The surface that the binder covers on deoxyuridine 5'-triphosphate nucleotidohydrolase from Haloplanus is built from strands and loops, where acidic side chains lie among nonpolar ones such as valine, proline and alanine. The binder is a 77-residue minibinder that meets this surface with its first and second helices.

Target sequence: MFRAGSFVADHVTPVAPEQIQPNGVDLTVDAIFETRERGRIGRDGKRIGDRAALAPDADADAYVLPAGGYVAEYGETIRIPEGHVGFVYPRSSLMRNGCMLHTAVWDAGYEGRGEGLLVVHHDVEIEPGARIAQLVFAEAAHDGTYDGSYQGERIDG

Starting binder sequence: GDPDFEAIAAAEEAYERLRKRVKAPPGESGLSPEERRAAQEELARFRRFRALVQRALRLLPGEEAREKIRELWREYQ

Predicted complex (target, then binder):
Amino acid sequence: MFRAGSFVADHVTPVAPEQIQPNGVDLTVDAIFETRERGRIGRDGKRIGDRAALAPDADADAYVLPAGGYVAEYGETIRIPEGHVGFVYPRSSLMRNGCMLHTAVWDAGYEGRGEGLLVVHHDVEIEPGARIAQLVFAEAAHDGTYDGSYQGERIDG
Amino acid sequence: GDPDFEAIAAAEEAYERLRKRVKAPPGESGLSPEERRAAQEELARFRRFRALVQRALRLLPGEEAREKIRELWREYQ
């Protein structure tokens, strides 16, 4: 069963009332990056390629994004309660402007400021702090809780 | 110097002059509503060029970035 937005909001910090939706919580964009170095996914480990942060265009008061692949960091700390799994979907306005947003499954017990792959098919502008995604929780059985590399990521900044 | 980069610098100056004109109070700009809309589109087109230049600088080493910027400039014109 997917949980109501008010339940999800109890596990998102910060959260403003306008972010709370019937079935989830909107997430804002805090930073956008481009990968600039080849990474490697091995059977026994991984190396994440280096990336460069974008600066918003001061005249547009927005990120000016030519078509391409980007990583978006969300502005909120998210904690996935036991008995649940978290998913993130794009807001419809992002999709209607030719963008995709993909986030890995968030296991029960994960806590952090997460990231998503932002794929831009047609040029778009996105303001810093804009709501780009919606977080939803589903009740789910799980074997243990999150014990991965990204636990606690960017919680303090 | 490099004639392409000198032209880019001149275009940056022209962009700034147009931006200031578009932001001027009503009646001081000398732009009709239609001209203002066209100017805003031209400003946006240059900002896209600027974003592509920044991508080249983020992703490519030295001379490769410079050659890509020359290519982007030729396409922009």

All structures and effects on binding described here are computed, and however reasonable they seem, none has been measured. Each variant is made from the incumbent, the best design up to that point, and is compared with it. Mutations are always in the binder.

## Variant 1: Arg47Gln

Arg47, on helix 2 of the binder, rests against Asp57 in a target loop. When it is mutated to glutamine, predicted affinity decreases sharply, and the starting design remains the incumbent. The variant cannot be placed reliably on the target, so its contacts are unknown. A long, positive side chain probably suits this acidic neighbourhood better than a shorter, neutral amide.

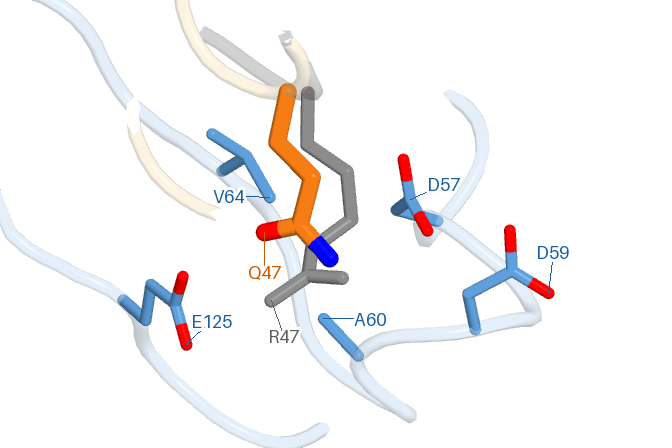
Arg47Gln is overlaid on the earlier design's pose, with the old side chain in gray, the new one in orange, and target Asp57, Asp59, Ala60, Val64 and Glu125 in blue. Each close-up shows one of several predicted models, with close polar atoms joined by dashes; only those that persist from model to model count as bonds in the text.

## Variant 2: Arg50Gly

Arg50Gly removes a helix 2 side chain that forms salt bridges with the target's Asp57 and Asp59. The mutation is predicted to be neutral and is not kept. Gly50 makes no lasting contact, while binder Arg47 gains packing against target Ala60 and binder Arg58 loses it against target Ala52. The salt bridges appear dispensable, at least when no other side chain takes the arginine's place.

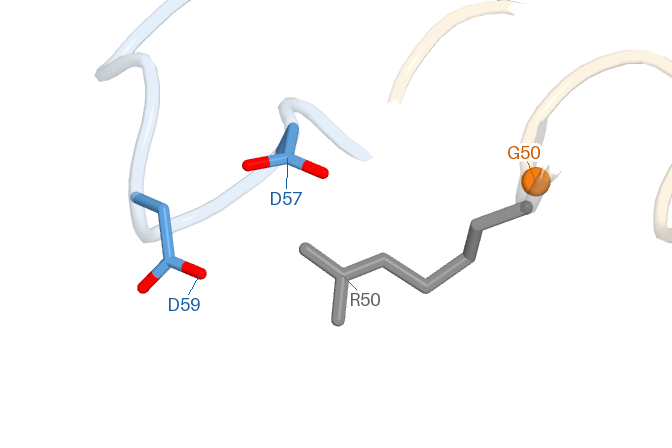
Arg50Gly is shown with target Asp57 and Asp59.

## Variant 3: Arg55Lys

Arg55 of helix 2 forms a salt bridge with target Glu34 and hydrogen bonds to the target's Tyr70 and the backbone of its Pro66 and Ala67. With lysine here, the variant ranks worse and is set aside. Lys55 lies against Glu34 and preserves the salt bridge, but the hydrogen bonds disappear. The likely cause is that lysine's amine cannot span partners as arginine's broad guanidinium group does.

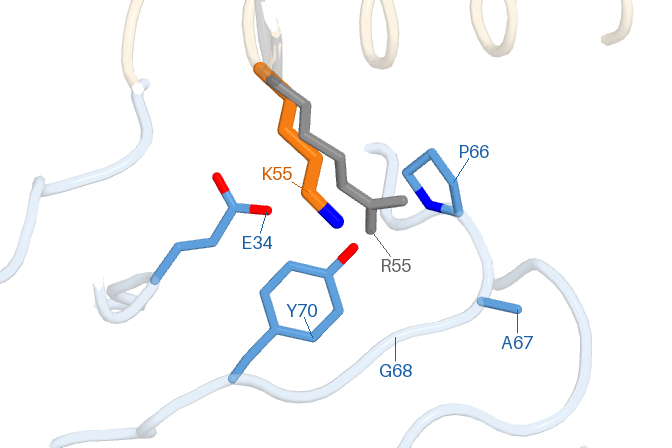
Arg55Lys appears among target Glu34, Pro66, Ala67, Gly68 and Tyr70.

## Variant 4: Arg50His

Histidine now replaces Arg50, the binder residue paired with target Asp57 and Asp59. The mutation is predicted to be deleterious, so arginine stays. No dependable model of the complex emerges. Since glycine is tolerated, lost salt bridges are an incomplete explanation; a bulky, mostly uncharged ring may fit poorly beside the aspartates.

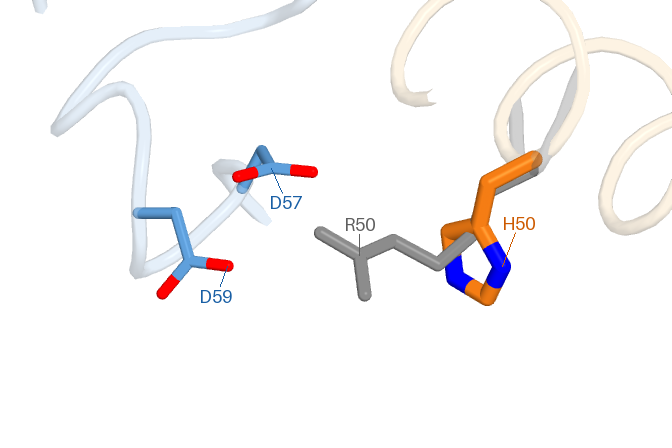
Target Asp57 and Asp59 are drawn beside Arg50His.

## Variant 5: Ala51Gly

The methyl group of Ala51, on helix 2, sits against the target's Val64 and Pro66, and Ala51Gly deletes it. Predicted affinity decreases, leaving the incumbent unchanged. The variant's position on the target is uncertain, but glycine would be expected both to give up nonpolar packing and to make the helix less stable.

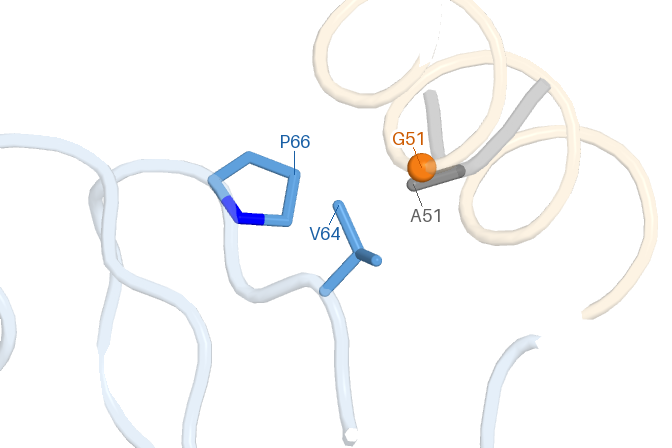
Ala51Gly is shown with target Val64 and Pro66.

## Variant 6: Arg50Glu

Arg50Glu reverses the charge of the binder side chain that bridges to target Asp57 and Asp59. This variant ranks far worse and is discarded. Its bound arrangement is unresolved, although repulsion is a natural inference: a carboxylate facing an acidic loop should cost more than the mere absence of a side chain.

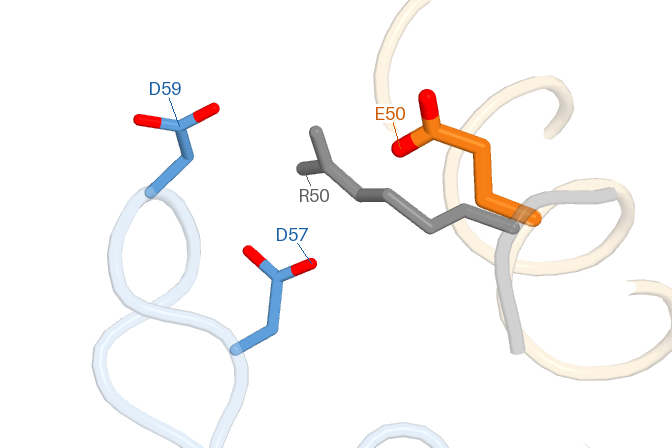
Arg50Glu is seen next to target Asp57 and Asp59.

## Variant 7: Ala51Val

Ala51Val enlarges the binder residue that touches target Val64 and Pro66. The change is predicted to be deleterious, and alanine is retained. There is no trustworthy structure from which to read contacts. Branched valine may crowd the site, and like glycine it favors a helix less than alanine does, so size and helix stability could each contribute.

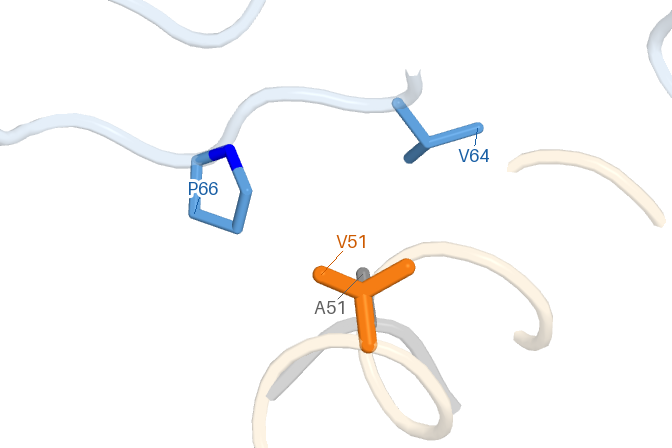
Target Val64 and Pro66 are drawn beside Ala51Val.

## Variant 8: Arg58Lys

On helix 2, Arg58 forms a salt bridge with target Glu34 and lies along target Ala52 and Leu54. Substituting lysine brings a large decrease in predicted affinity, and the incumbent stands. The variant adopts no well-defined binding mode. Positive charge alone seems insufficient here, perhaps because arginine's reach and flat end group let it pair and pack at once.

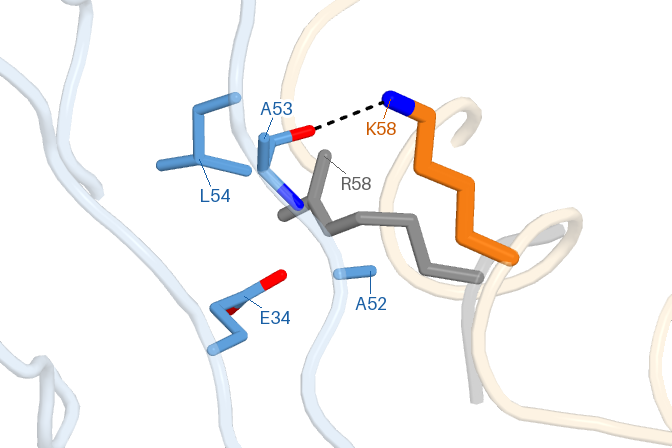
Arg58Lys appears with target Glu34, Ala52, Ala53 and Leu54.

## Variant 9: Arg19Leu

Arg19, on helix 1, touches target Asp59 and forms a salt bridge with it. Arg19Leu ranks better, and this variant becomes the incumbent. Leu19 still lies against Asp59, without the charge pairing, so the contacts do not explain the gain. An exposed salt bridge may be worth little, particularly when binder Arg50 already pairs with the same aspartate.

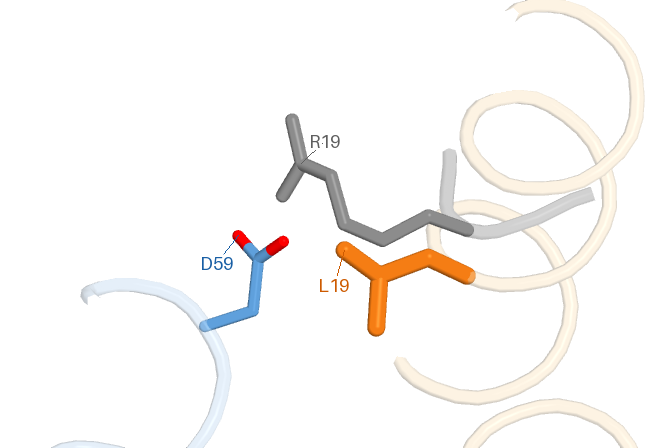
Arg19Leu is shown with target Asp59.

## Variant 10: Glu34Ala

The binder's own Glu34, distinct from the target residue of that number, lies on helix 2 and has no persistent contact with the target. Mutating it to alanine leaves predicted affinity essentially unchanged, and the mutation is not carried forward. Ala34 does not engage the target either, which presumably accounts for the indifference.

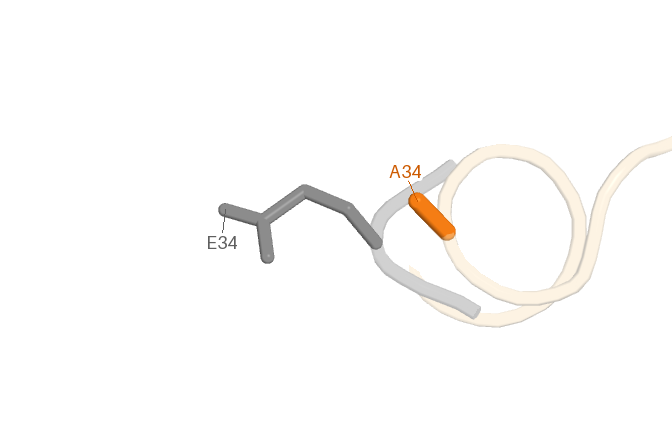
Glu34Ala is shown on the binder, with no target residue near enough to draw.

## Variant 11: Arg58Gln

Arg58Gln puts a neutral amide where the binder's arginine pairs with target Glu34 and covers target Ala52 and Leu54. The variant ranks worse, so Arg58 remains. Gln58 touches only Ala52, having lost the salt bridge and the contact with Leu54. Together with the lysine result, this suggests that the site favors arginine's combination of shape and charge.

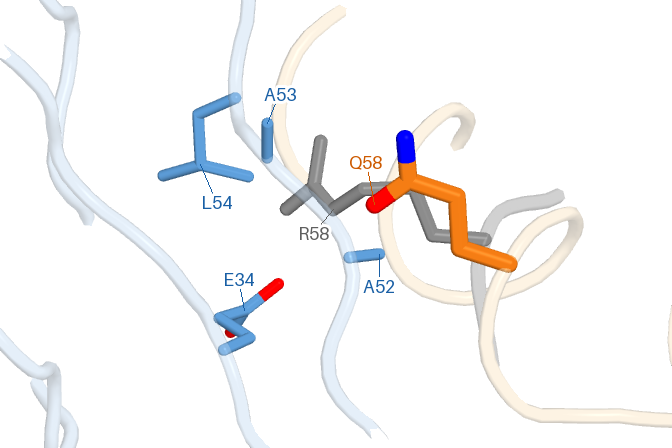
Target Glu34, Ala52, Ala53 and Leu54 are drawn with Arg58Gln.

## Variant 12: Arg48Glu

Arg48 of helix 2 rests on the target loop residue Asp123 and forms a salt bridge to it. Its replacement by glutamate is predicted to be strongly deleterious and is rejected. The modelled complex is too uncertain to interpret, but the mutation probably turns attraction into repulsion. Whether a neutral residue would serve is untested.

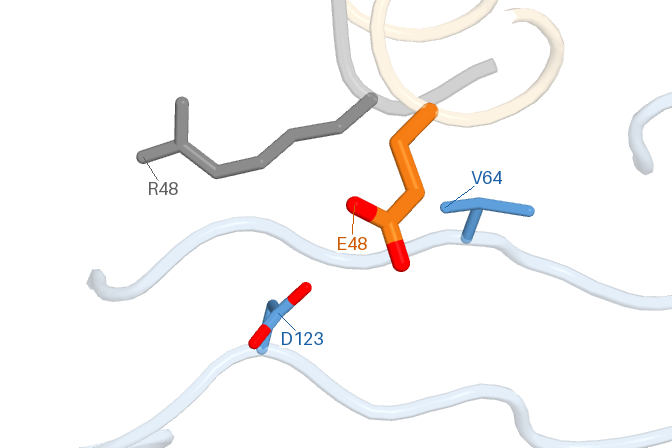
Arg48Glu appears with target Val64 and Asp123.

## Variant 13: Leu59Met

Binder Leu59, on helix 2, touches target Arg36 and is mutated to methionine. Predicted affinity increases, and Leu59Met joins Arg19Leu in the incumbent. Met59 keeps the contact with Arg36 and also reaches target Glu34. Its longer, flexible, unbranched side chain probably follows this surface more closely than leucine can.

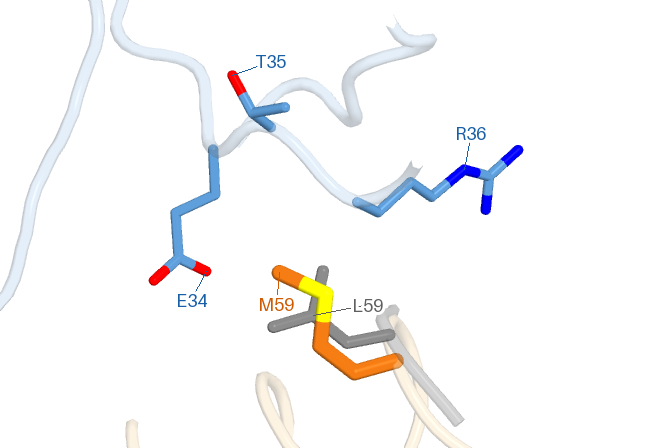
Leu59Met is shown with target Glu34, Thr35 and Arg36.

## Variant 14: Tyr15Gln

Tyr15, on helix 1, lies against target Asp59 and hydrogen bonds to it. The Tyr15Gln variant ranks about level with the incumbent, which keeps its tyrosine. Gln15 has no stable contact, but binder Arg47 gains packing with target Val64 and a salt bridge to target Glu125, and binder Arg50 settles against target Asp57. A close approach of like charges, between binder Glu16 and target Asp59, also disappears. These adjustments may offset the loss of the tyrosine.

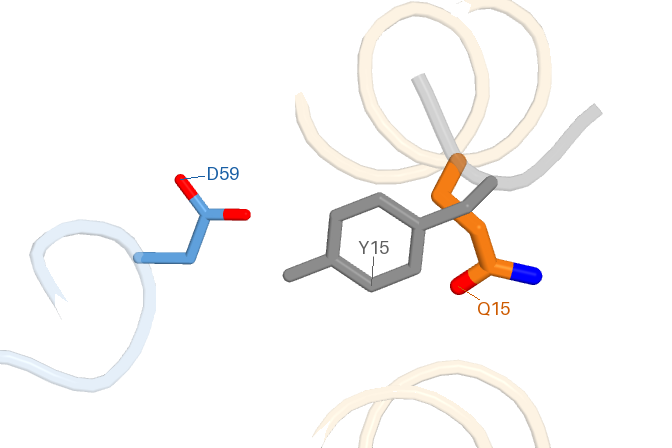
Target Asp59 is drawn beside Tyr15Gln.

## Variant 15: Leu43Asn

Leu43Asn places a polar side chain at a helix 2 position with no sustained target contact. The mutation is predicted to be beneficial and enters the incumbent. Asn43 also stays off the target, but binder Arg47, about a helical turn away, now touches target Val64 and forms a salt bridge with target Glu125. The benefit may therefore be indirect, although the same contacts arise with Tyr15Gln without a net gain.

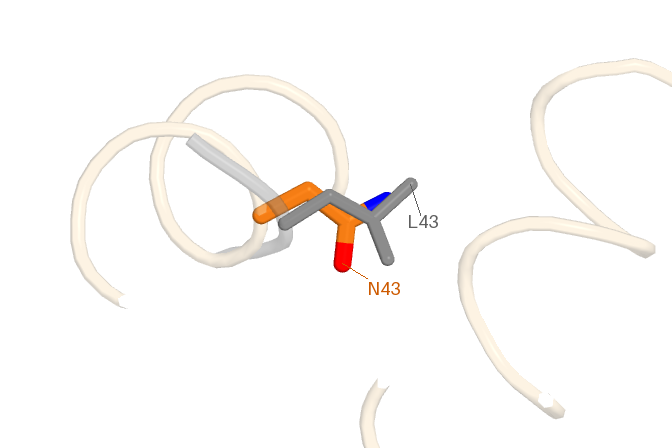
Leu43Asn is shown without target residues, none being close enough to include.

## Variant 16: Leu52Phe

Binder Leu52, on helix 2, makes a nonpolar contact with target Pro66. With phenylalanine in its place, predicted affinity decreases steeply, and leucine is kept. Phe52 still meets Pro66, but binder Arg47 loses contact with target Val64. The larger, rigid ring may disturb how the helix sits on the target.

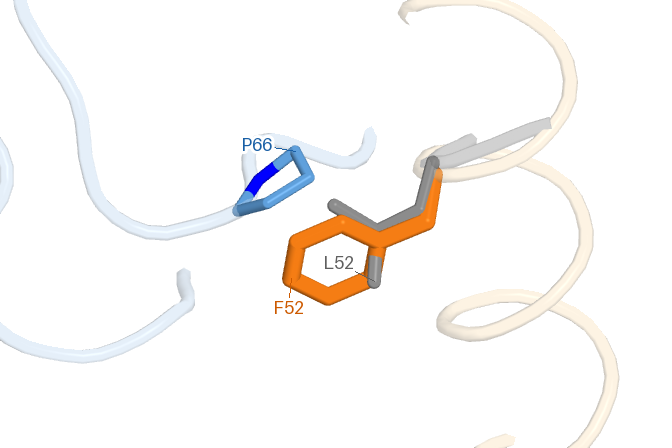
Leu52Phe appears next to target Pro66.

## Variant 17: Arg50Leu

Arg50Leu exchanges the binder's salt-bridge partner of target Asp57 and Asp59 for a hydrophobic residue. The variant ranks far worse and is dropped. No reliable placement is found for it. Leucine may screen the aspartates from water while offering no compensating charge, a cost that glycine would avoid, although glycine was assessed in an earlier incumbent.

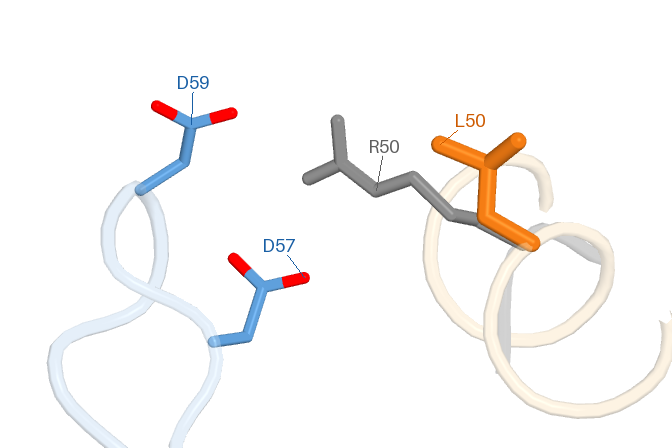
Arg50Leu is overlaid on the earlier design's pose, with target Asp57 and Asp59.

## Variant 18: Leu52His

Leu52His introduces a polar ring where the binder's leucine meets target Pro66. It is predicted to be strongly deleterious, and the incumbent is unchanged. His52 maintains contact with Pro66, yet binder Arg47 parts from target Val64 and Glu125, and binder Arg48 loses its salt bridge to target Asp123. Because nonpolar phenylalanine also fares badly, ring shape is a likelier common cause than polarity.

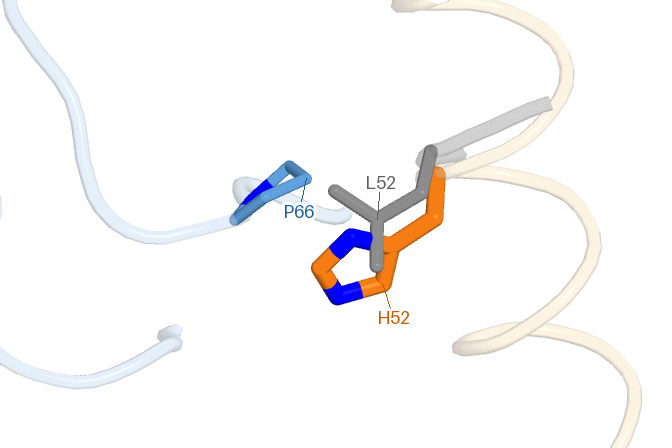
Target Pro66 is drawn beside Leu52His.

## The final design and the preferences of the target

The best design overall is variant 15, which carries Arg19Leu, Leu43Asn and Leu59Met. It ranks far better than the starting design, and its interface is predicted with confidence.

Final binder sequence: GDPDFEAIAAAEEAYERLLKRVKAPPGESGLSPEERRAAQEENARFRRFRALVQRALRMLPGEEAREKIRELWREYQ

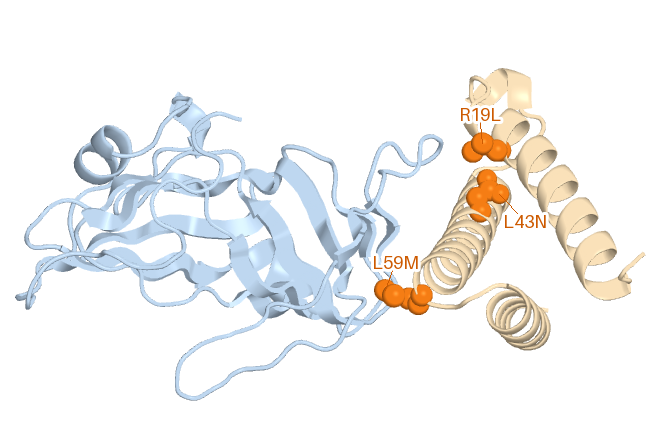
The whole final complex is shown with the target in pale blue, the binder in pale orange, and the side chains introduced by Arg19Leu, Leu43Asn and Leu59Met as orange spheres.

The predictions favor a helix that presents a compact nonpolar centre flanked by arginines. At the centre, binder Ala51 covers target Val64 and Pro66, and binder Leu52 also meets Pro66. On one side, binder Arg47 lies along target Asp57, Ala60 and Val64 and pairs with target Glu125, while binder Arg48 pairs with target Asp123. On the other, binder Arg55 and Arg58 converge on target Glu34, with Arg55 also hydrogen bonding to the target's Tyr70 and Ala67 backbone.

The predicted gains lie around this core. They favor methionine at binder position 59, against target Glu34 and Arg36, leucine at position 19, against target Asp59, and asparagine at position 43, just outside the interface. Some contacts appear expendable, since glutamine serves about as well as tyrosine at binder position 15, and glycine about as well as arginine at position 50.

The choices to avoid in the binder, according to the predictions, are glutamate at positions 48 and 50, histidine or leucine at 50, glutamine at 47 and 58, and even the charge-preserving lysine at 55 and 58. At the nonpolar centre they disfavor glycine or valine at position 51 and the rings of phenylalanine or histidine at position 52, where alanine and leucine, respectively, remain the preferred side chains.